Design review: a minibinder against a DUF6036 domain-containing protein

The target is a DUF6036 domain-containing protein from the bacterial division WOR-3.

Target sequence, possibly one domain of the protein: MKIQDIIKALNEEGVTYAVIGGVAVVLYGYVRFTKDIDLIIDFSETNVRRLISALSRLQFQPGVPVNPMDIADAAKRQEWIQEKNAQVVTFYNPHSQLLQIDILLTKSLSEVKTIKQQIDDLEICVVDYDDLIAMKKAVGRPTDLIDVEKLEQIKDA

Starting binder sequence: NEEEEEEKIRRKRLKEAMEEFAKLIMKKAKGTRSPKKVAKFFKLMEEYVEELEEEVEKGSSEEELRKVTKRYLKRFLKVLQ

Here is the predicted structure of the unmutated complex.
Amino acid sequence: MKIQDIIKALNEEGVTYAVIGGVAVVLYGYVRFTKDIDLIIDFSETNVRRLISALSRLQFQPGVPVNPMDIADAAKRQEWIQEKNAQVVTFYNPHSQLLQIDILLTKSLSEVKTIKQQIDDLEICVVDYDDLIAMKKAVGRPTDLIDVEKLEQIKDA
Amino acid sequence: NEEEEEEKIRRKRLKEAMEEFAKLIMKKAKGTRSPKKVAKFFKLMEEYVEELEEEVEKGSSEEELRKVTKRYLKRFLKVLQ
Repeated sequence: MKIQDIIKALNEEGVTYAVIGGVAVVLYGYVRFTKDIDLIIDFSETNVRRLISALSRLQFQPGVPVNPMDIADAAKRQEWIQEKNAQVVTFYNPHSQLLQIDILLTKSLSEVKTIKQQIDDLEICVVDYDDLIAMKKAVGRPTDLIDVEKLEQIKDA
Repeated sequence: NEEEEEEKIRRKRLKEAMEEFAKLIMKKAKGTRSPKKVAKFFKLMEEYVEELEEEVEKGSSEEELRKVTKRYLKRFLKVLQ
């Protein structure tokens, strides 16, 4: 399973999304191995339905026994965040298990700036550089701070 | 049942090979501002994962998985030069 296949499916279904996390780090030039796709999305029912359609077409299913349409329900998202300490909903493909797709629950696409980047003939919507840095600093794990350090070195060079 | 256990083992082998690769590339990789190099990196990453999945599906040894990993490490590092 390929990261580009997933982005192509999202684009074909008309999903409103932006790439964050490790793939965004690579897109901004810190080339390191990353196996997961982290997404920030618009939580409208229409968009979540399109997301599920795209993921189902690629045989991705939720990693936990939830109704994936509940992602569109603000009360359900809030329950997961506050009572179960969930930050993402993870999808996986049973036949290609090295790649996971994480949907961020704690922030909506409308709360970040996005840009479009081109990889070959594929257009990828990605979180803006400054918002990516801010998100990494807010999480603040050692690997996130390494990402910030490397990205800042690349920008200053 | 028995197929589920075998698939679980294959997943573990794939995960371990990729974790080894991630450690190796992280220590040696340099950044780039070239969109062309970024595109090549993603393409090579896809090829690496596909080849690993094929080798694990065939029942290849850990030595064969390491050979694949080292071959792709050389290719990734060349893209970054």

The target site combines a loop from Gly29 to Lys35, hydrophobic helix residues Val23, Val26 and Leu27, and the amino terminus. It also takes in a loop around Leu98, a strand from Gln117 to Ile119 and a helix bearing Ile154.

The binder has 81 residues and three helices. All structures and binding effects described here are computed, and none is a laboratory measurement. Each step makes replacements in the parent sequence, the best design up to that point, and they carry forward only where stated.

Step 1. Lys15 to Tyr with Gly31 to Leu places predicted binding level with the parent sequence. In helix 1, Tyr15 rests against target Lys35. In the following loop, Leu31 reaches target Tyr30, Lys150, Gln153 and Ile154, where glycine offers little contact. The contacts do not explain why this added packing brings no gain.

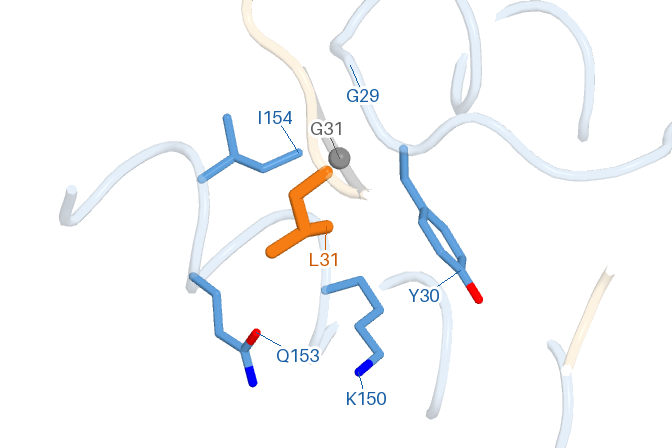
Gly31 to Leu near target Tyr30, Lys150, Gln153 and Ile154, with the old residue gray, the new orange and the target's residues blue. Here and below, any dashes link polar atoms that lie close in one sampled model; a bond that most other predictions lack is treated as absent in the text.

Step 2. The variant with Met26 to Ala and Glu46 to Lys is predicted to bind about as well as the parent sequence. Position 26 in helix 1 gives up only glancing contacts. Position 46 in helix 2 lies against target Lys2 with either charge, suggesting that charge pairing matters little there in this parent.

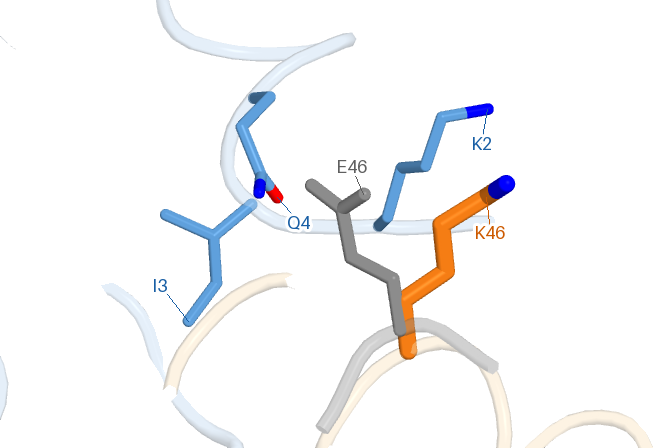
Glu46 to Lys beside target Lys2, Ile3 and Gln4.

Step 3. If Thr32 to Tyr and Met45 to Trp are introduced, the computed verdict is impairment. In the parent, loop residue Thr32 shares a backbone hydrogen bond with target Gly29, and Met45 in helix 2 meets target Phe33. The variant cannot be placed reliably, so crowding by the larger rings is only a possibility.

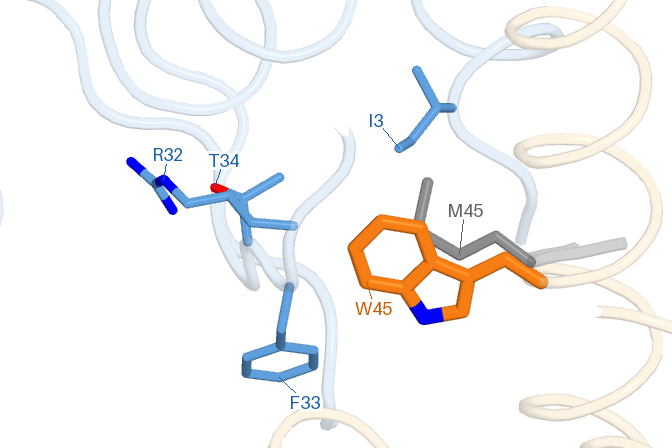
Met45 to Trp with target Ile3, Arg32, Phe33 and Thr34.

Step 4. If the binder takes on Met26 to Gln and Val38 to Leu, its predicted engagement is enhanced. The Gln26 amide hydrogen-bonds to target Tyr30, which methionine only grazes. Leu38 in helix 2 loosens contact with target Leu27, but nearby binder Pro35 and Ala39 gain contacts along target Gln118 to Asp120. These gains may outweigh the hydrogen bonds lost by the binder's loop. Both replacements carry forward.

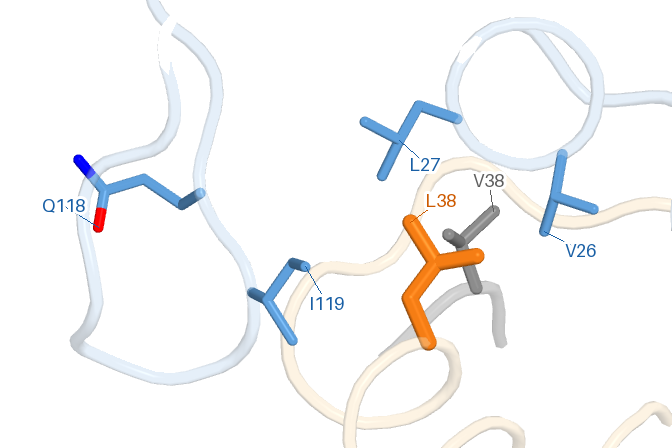
Val38 to Leu among target Val26, Leu27, Gln118 and Ile119.

Step 5. Leu14 to Met, Ala22 to Gly and Lys43 to Asn place predicted binding above the parent sequence. In helix 1, Met14 keeps contact with target Leu98, while Gly22 only skims target Phe33. In helix 2, Asn43 replaces an unengaged lysine and hydrogen-bonds to target Gln4, as does the binder's Ala39 backbone. These bonds plausibly help, though no replacement is isolated. All three are kept.

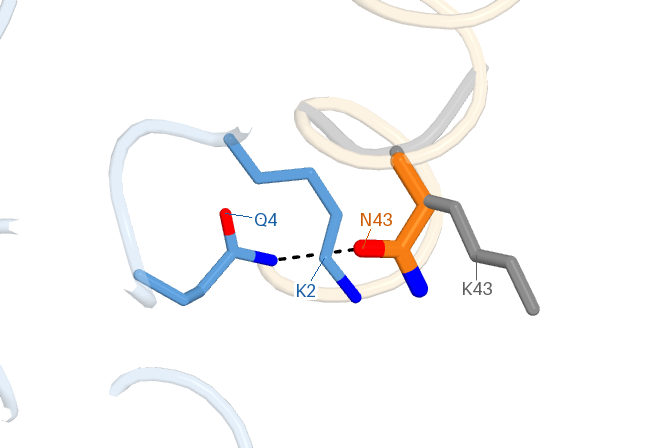
Lys43 to Asn beside target Lys2 and Gln4.

Step 6. The variant with Gln26 to Glu and Asn43 to Glu is expected to bind much like the parent sequence. Position 26 moves from target Tyr30 to Arg32, and position 43 exchanges its hydrogen bond to target Gln4 for a salt bridge with Lys2. Each acid finds a basic partner, apparently an even trade overall.

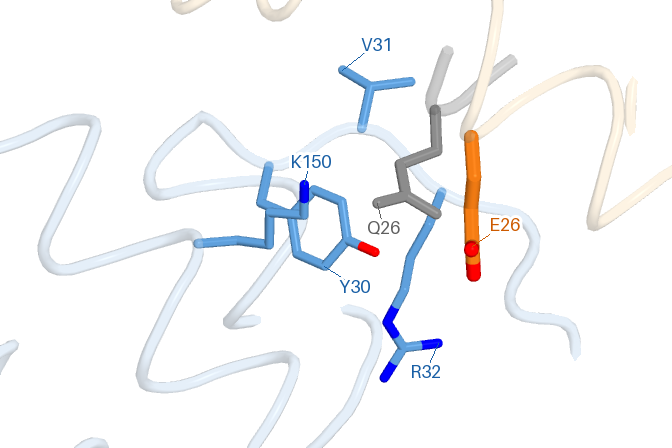
Gln26 to Glu near target Tyr30, Val31 and Arg32.

Step 7. With Ile25 to Ala, Lys36 to His and Ala39 to Thr, the computed verdict is severe impairment. Shortening Ile25 in helix 1 removes packing against target Val31. In helix 2, His36 makes no lasting contact, Thr39 loses target Gln4 and Ile119, and Pro35 loses its backbone bond to target Asp120. Lost hydrophobic contact and a branched side chain close to the strand could both contribute.

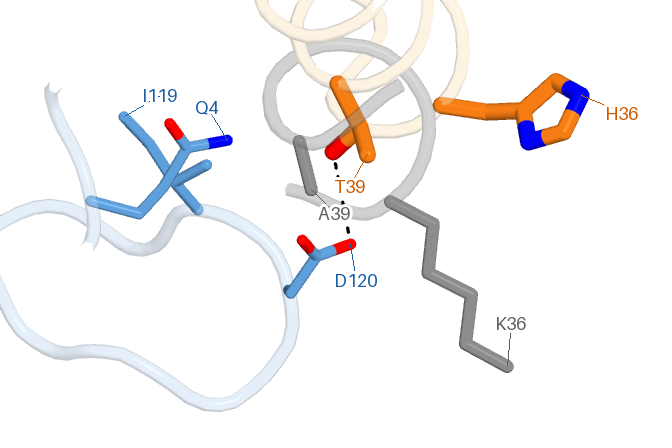
Ala39 to Thr and Lys36 to His with target Gln4, Ile119 and Asp120.

Step 8. If the binder takes on Leu38 to Ile and Ala39 to Gly, modelled engagement improves. Ile38 settles against target Leu27 and Ile119, which leucine merely brushes. Gly39 sheds packing but keeps the backbone bond to target Gln4, and binder Thr32 regains its bond to target Gly29. Together they may seat helix 2 more snugly. Both carry forward.

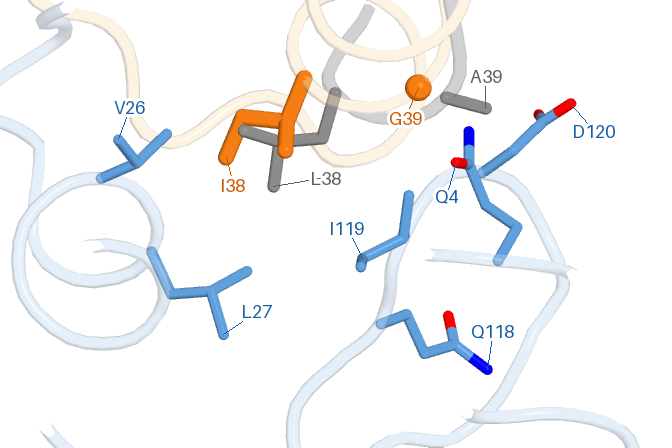
Ala39 to Gly and Leu38 to Ile with target Gln4, Leu27 and Ile119.

Step 9. Ala29 to Thr with Phe42 to Met places predicted binding below the parent sequence. In the loop, Thr29 adds contact with target Tyr30 and a bond to the Val31 backbone. In helix 2, Met42 leaves target Ile3, Val26 and Ile119 for Gln4, while binder Arg33 loses target Leu27 to Gly29. Losing the ring's hydrophobic packing may outweigh the additions.

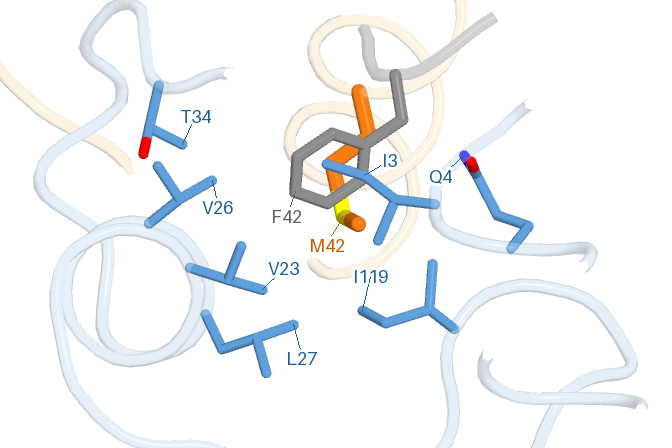
Phe42 to Met among target Ile3, Gln4, Val26 and Ile119.

Step 10. The variant with Lys15 to Phe, Gln26 to Leu and Val49 to Ile is predicted to bind less avidly than the parent sequence. Phe15 makes only faint contact, and Ile49 in helix 2 meets target Phe33 as valine does. Leu26 still touches target Tyr30 but cannot hydrogen-bond to it, a plausible cost.

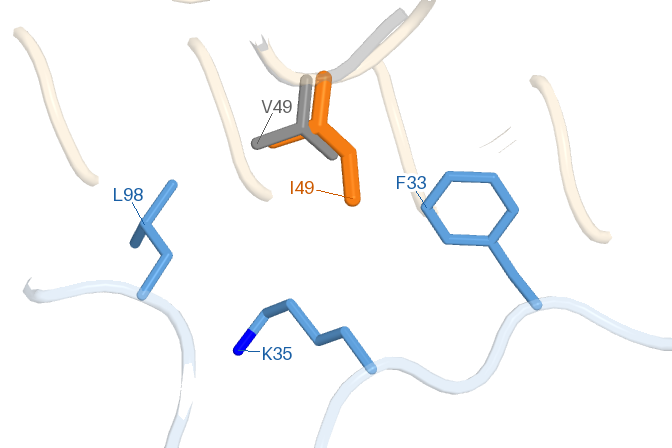
Val49 to Ile near target Phe33, Lys35 and Leu98.

Step 11. If Met18 to Ser, Phe42 to Met and Val49 to Ile are introduced, predicted binding is impaired. Ser18 in helix 1 retains target Phe33, and Ile49 adds target Lys35 and Leu98. Met42 only grazes the hydrophobic patch, and binder Arg33 again loses target Leu27 to Gly29. The parallel with step 9 suggests that position 42 prefers phenylalanine.

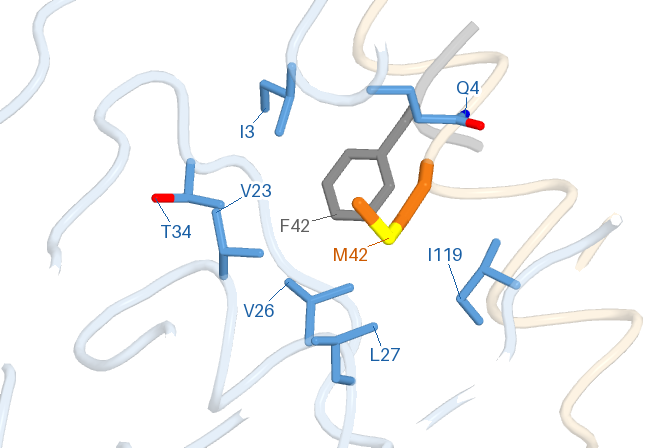
Phe42 to Met with target Ile3, Val23, Val26 and Leu27.

Step 12. With Arg11 to Val, Met14 to Lys and Gln26 to Ile, all in helix 1, engagement is expected to weaken. Lys14 takes over the hydrogen bond from binder Arg11 to target Gln97 but gives up packing against target Leu98. Ile26 loses the bond to target Tyr30, again hinting that a polar side chain suits this position.

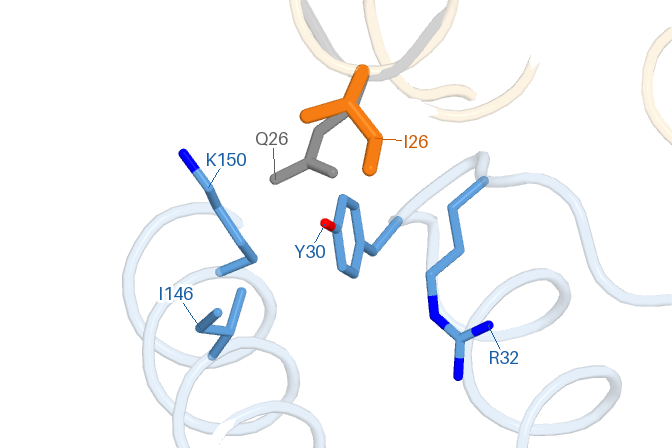
Gln26 to Ile near target Tyr30 and Arg32.

Step 13. Gly31 to Asp with Glu50 to Asp places predicted binding far below the parent sequence. Both original residues, in the loop and helix 2 respectively, touch the target lightly, and neither aspartate holds a contact. Binder Thr32, Arg33 and Asn43 lose hydrogen bonds, so the damage may be indirect, perhaps through a charge that unsettles the loop.

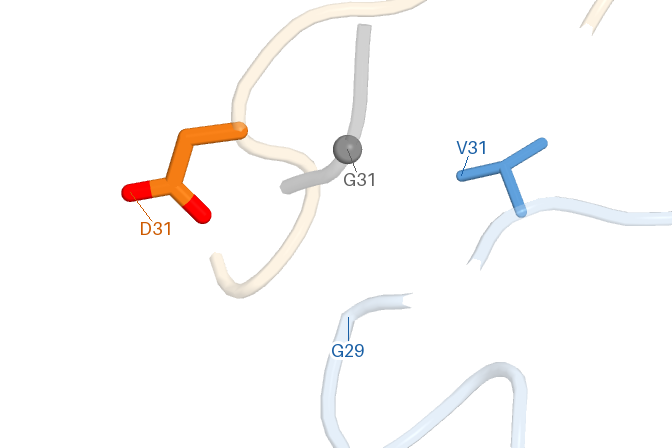
Gly31 to Asp beside target Gly29 and Val31.

Step 14. The variant with Pro35 to Thr and Glu46 to Tyr is predicted to bind less avidly than the parent sequence. Early in helix 2, Thr35 loses proline's hold on target Gln118 and Asp120. Tyr46 packs broadly and bonds to the backbone of target Lys35, but forfeits a salt bridge with that residue and a bond to target Met1. The added bulk apparently fails to compensate.

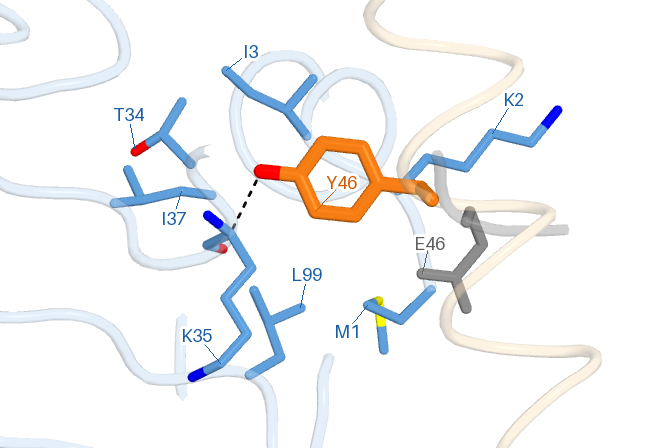
Glu46 to Tyr among target Met1, Lys2, Ile3, Lys35 and Leu99.

Step 15. If Met18 to Ser and Pro35 to Lys are introduced, the computed verdict is essentially no change. Ser18 retains target Phe33. Binder Lys35 hydrogen-bonds to target Gln117 and the Leu27 backbone and lies against Ile119, which may offset losing proline's contacts with target Gln118 and Asp120.

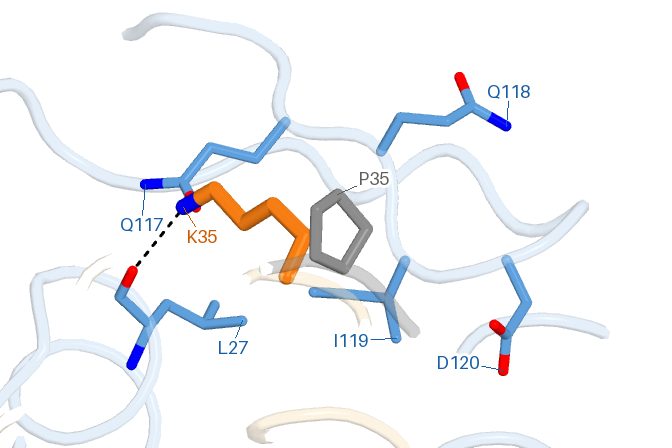
Pro35 to Lys with target Leu27, Gln117 and Ile119.

Step 16. If the binder takes on Lys28 to Arg and Pro35 to Lys, predicted engagement is preserved. Position 28 in helix 1 stays unengaged, and binder Lys35 repeats the previous exchange. As in step 15, binder Arg33 switches its hydrogen bonding from target Leu27 to the Ile154 and Lys155 backbone.

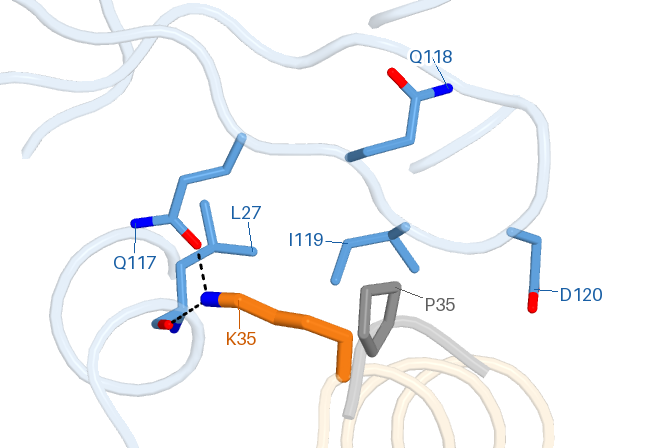
Pro35 to Lys beside target Leu27 and Gln117 through Asp120.

Step 17. Lys15 to Phe, Gly31 to Leu and Glu46 to Gly place predicted binding above the parent sequence. The binder shifts, with Phe15 now against target Gln97 and Leu98, and Leu31 against target Tyr30, Lys150 and Ile154. Gly46 surrenders glutamate's salt bridge and hydrogen bond. Similar hydrophobic replacements bring no net gain in steps 1 and 10, so the benefit may depend on this combination and its new pose. All three are kept.

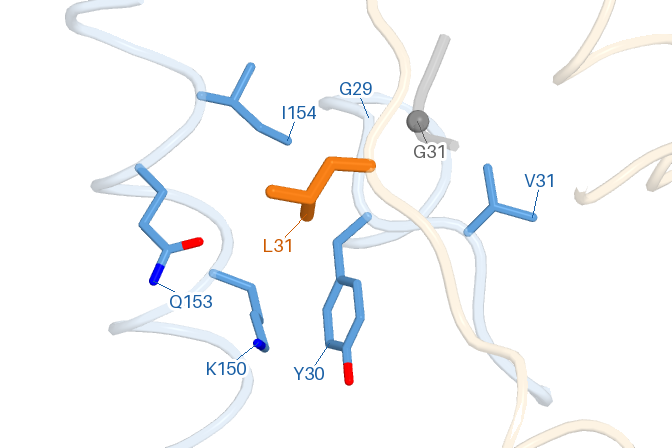
Gly31 to Leu among target Tyr30, Lys150 and Ile154.

Step 18. The variant with Phe21 to Tyr and Glu53 to Thr is expected to bind less avidly than the parent sequence. Tyr21 in helix 1 keeps contact with target Phe33. In helix 2, Thr53 seems too short to retain glutamate's hydrogen bonds to target Ser96 and the Gln97 and Leu98 backbone. Binder Phe15 also loses that loop, making this region the likelier source of the decline.

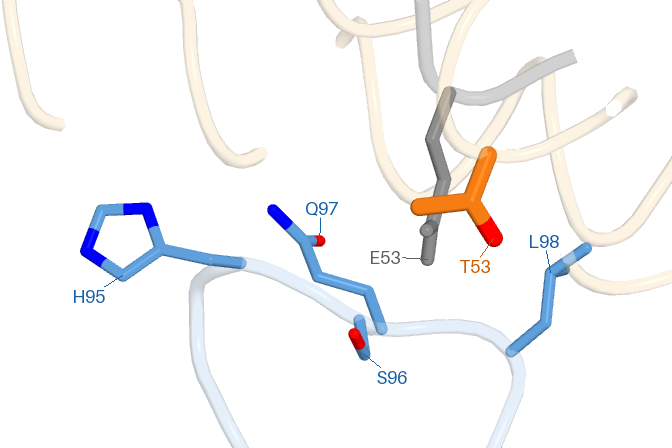
Glu53 to Thr beside target His95 through Leu98.

Step 19. If Pro35 to Lys and Val49 to Ile are introduced, the computed verdict is improvement. Binder Lys35 again engages target Leu27, Gln117 and Ile119, while Ile49 retains target Leu98. Unlike in steps 15 and 16, the parent's proline only brushes the strand, so replacing it may now cost less, although Ile49 could also contribute. Both are kept.

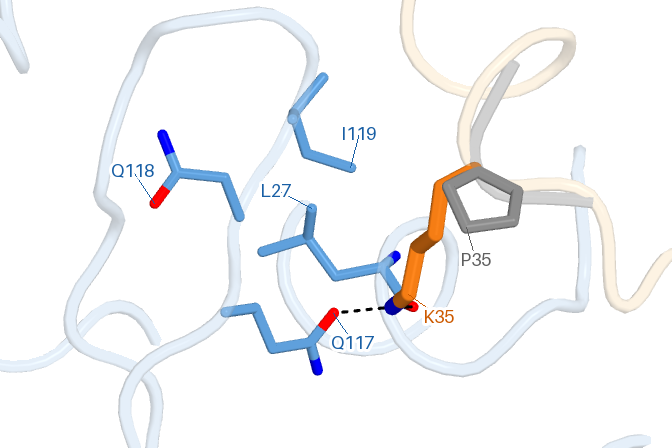
Pro35 to Lys near target Leu27, Gln117, Gln118 and Ile119.

Step 19 gives the best design overall, with a confidently modelled interface and predicted binding far better than at the start.

Final binder sequence: NEEEEEEKIRRKRMFEAMEEFGKLIQKKAKLTRSKKKIGKFFNLMGEYIEELEEEVEKGSSEEELRKVTKRYLKRFLKVLQ

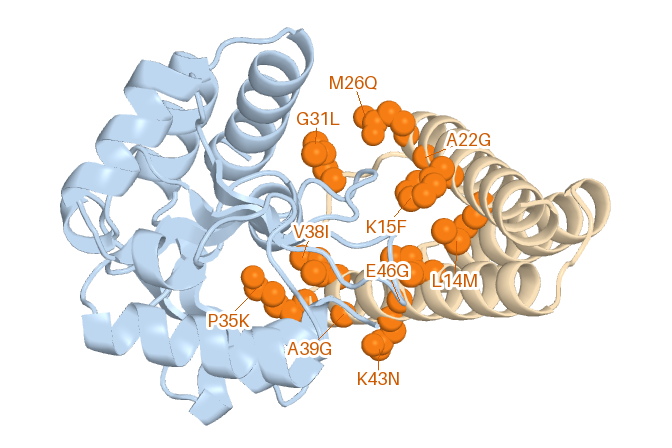
The final complex, with the target pale blue, the binder pale orange and side chains that differ from the start as orange spheres.

The predictions favor a broad hydrophobic face. Binder Met18, Phe21, Ile25 and Met45 surround target Phe33, while binder Met14, Phe15, Ile49 and Leu52 cover target Leu98. The patch around target Val26 and Leu27 suits isoleucine at binder position 38, paired with glycine at 39, and aromatic rings at 41 and 42. In the final pose, leucine at 31 spans target Tyr30 and Ile154.

Around that face they favor hydrogen bonding, from binder Gln26 to target Tyr30, binder Lys35 to target Gln117, binder Asn43 to target Gln4, and binder Glu53 to the target's Ser96 loop. The binder's loop backbone also pairs with target Gly29 and Val31.

The predictions disfavor leucine or isoleucine in place of binder Gln26, methionine at 42, shortening Ile25 or Glu53, threonine at 39, aspartates at 31 and 50, and large aromatics at 32 and 45. Each caution comes from combined replacements and may change with the pose.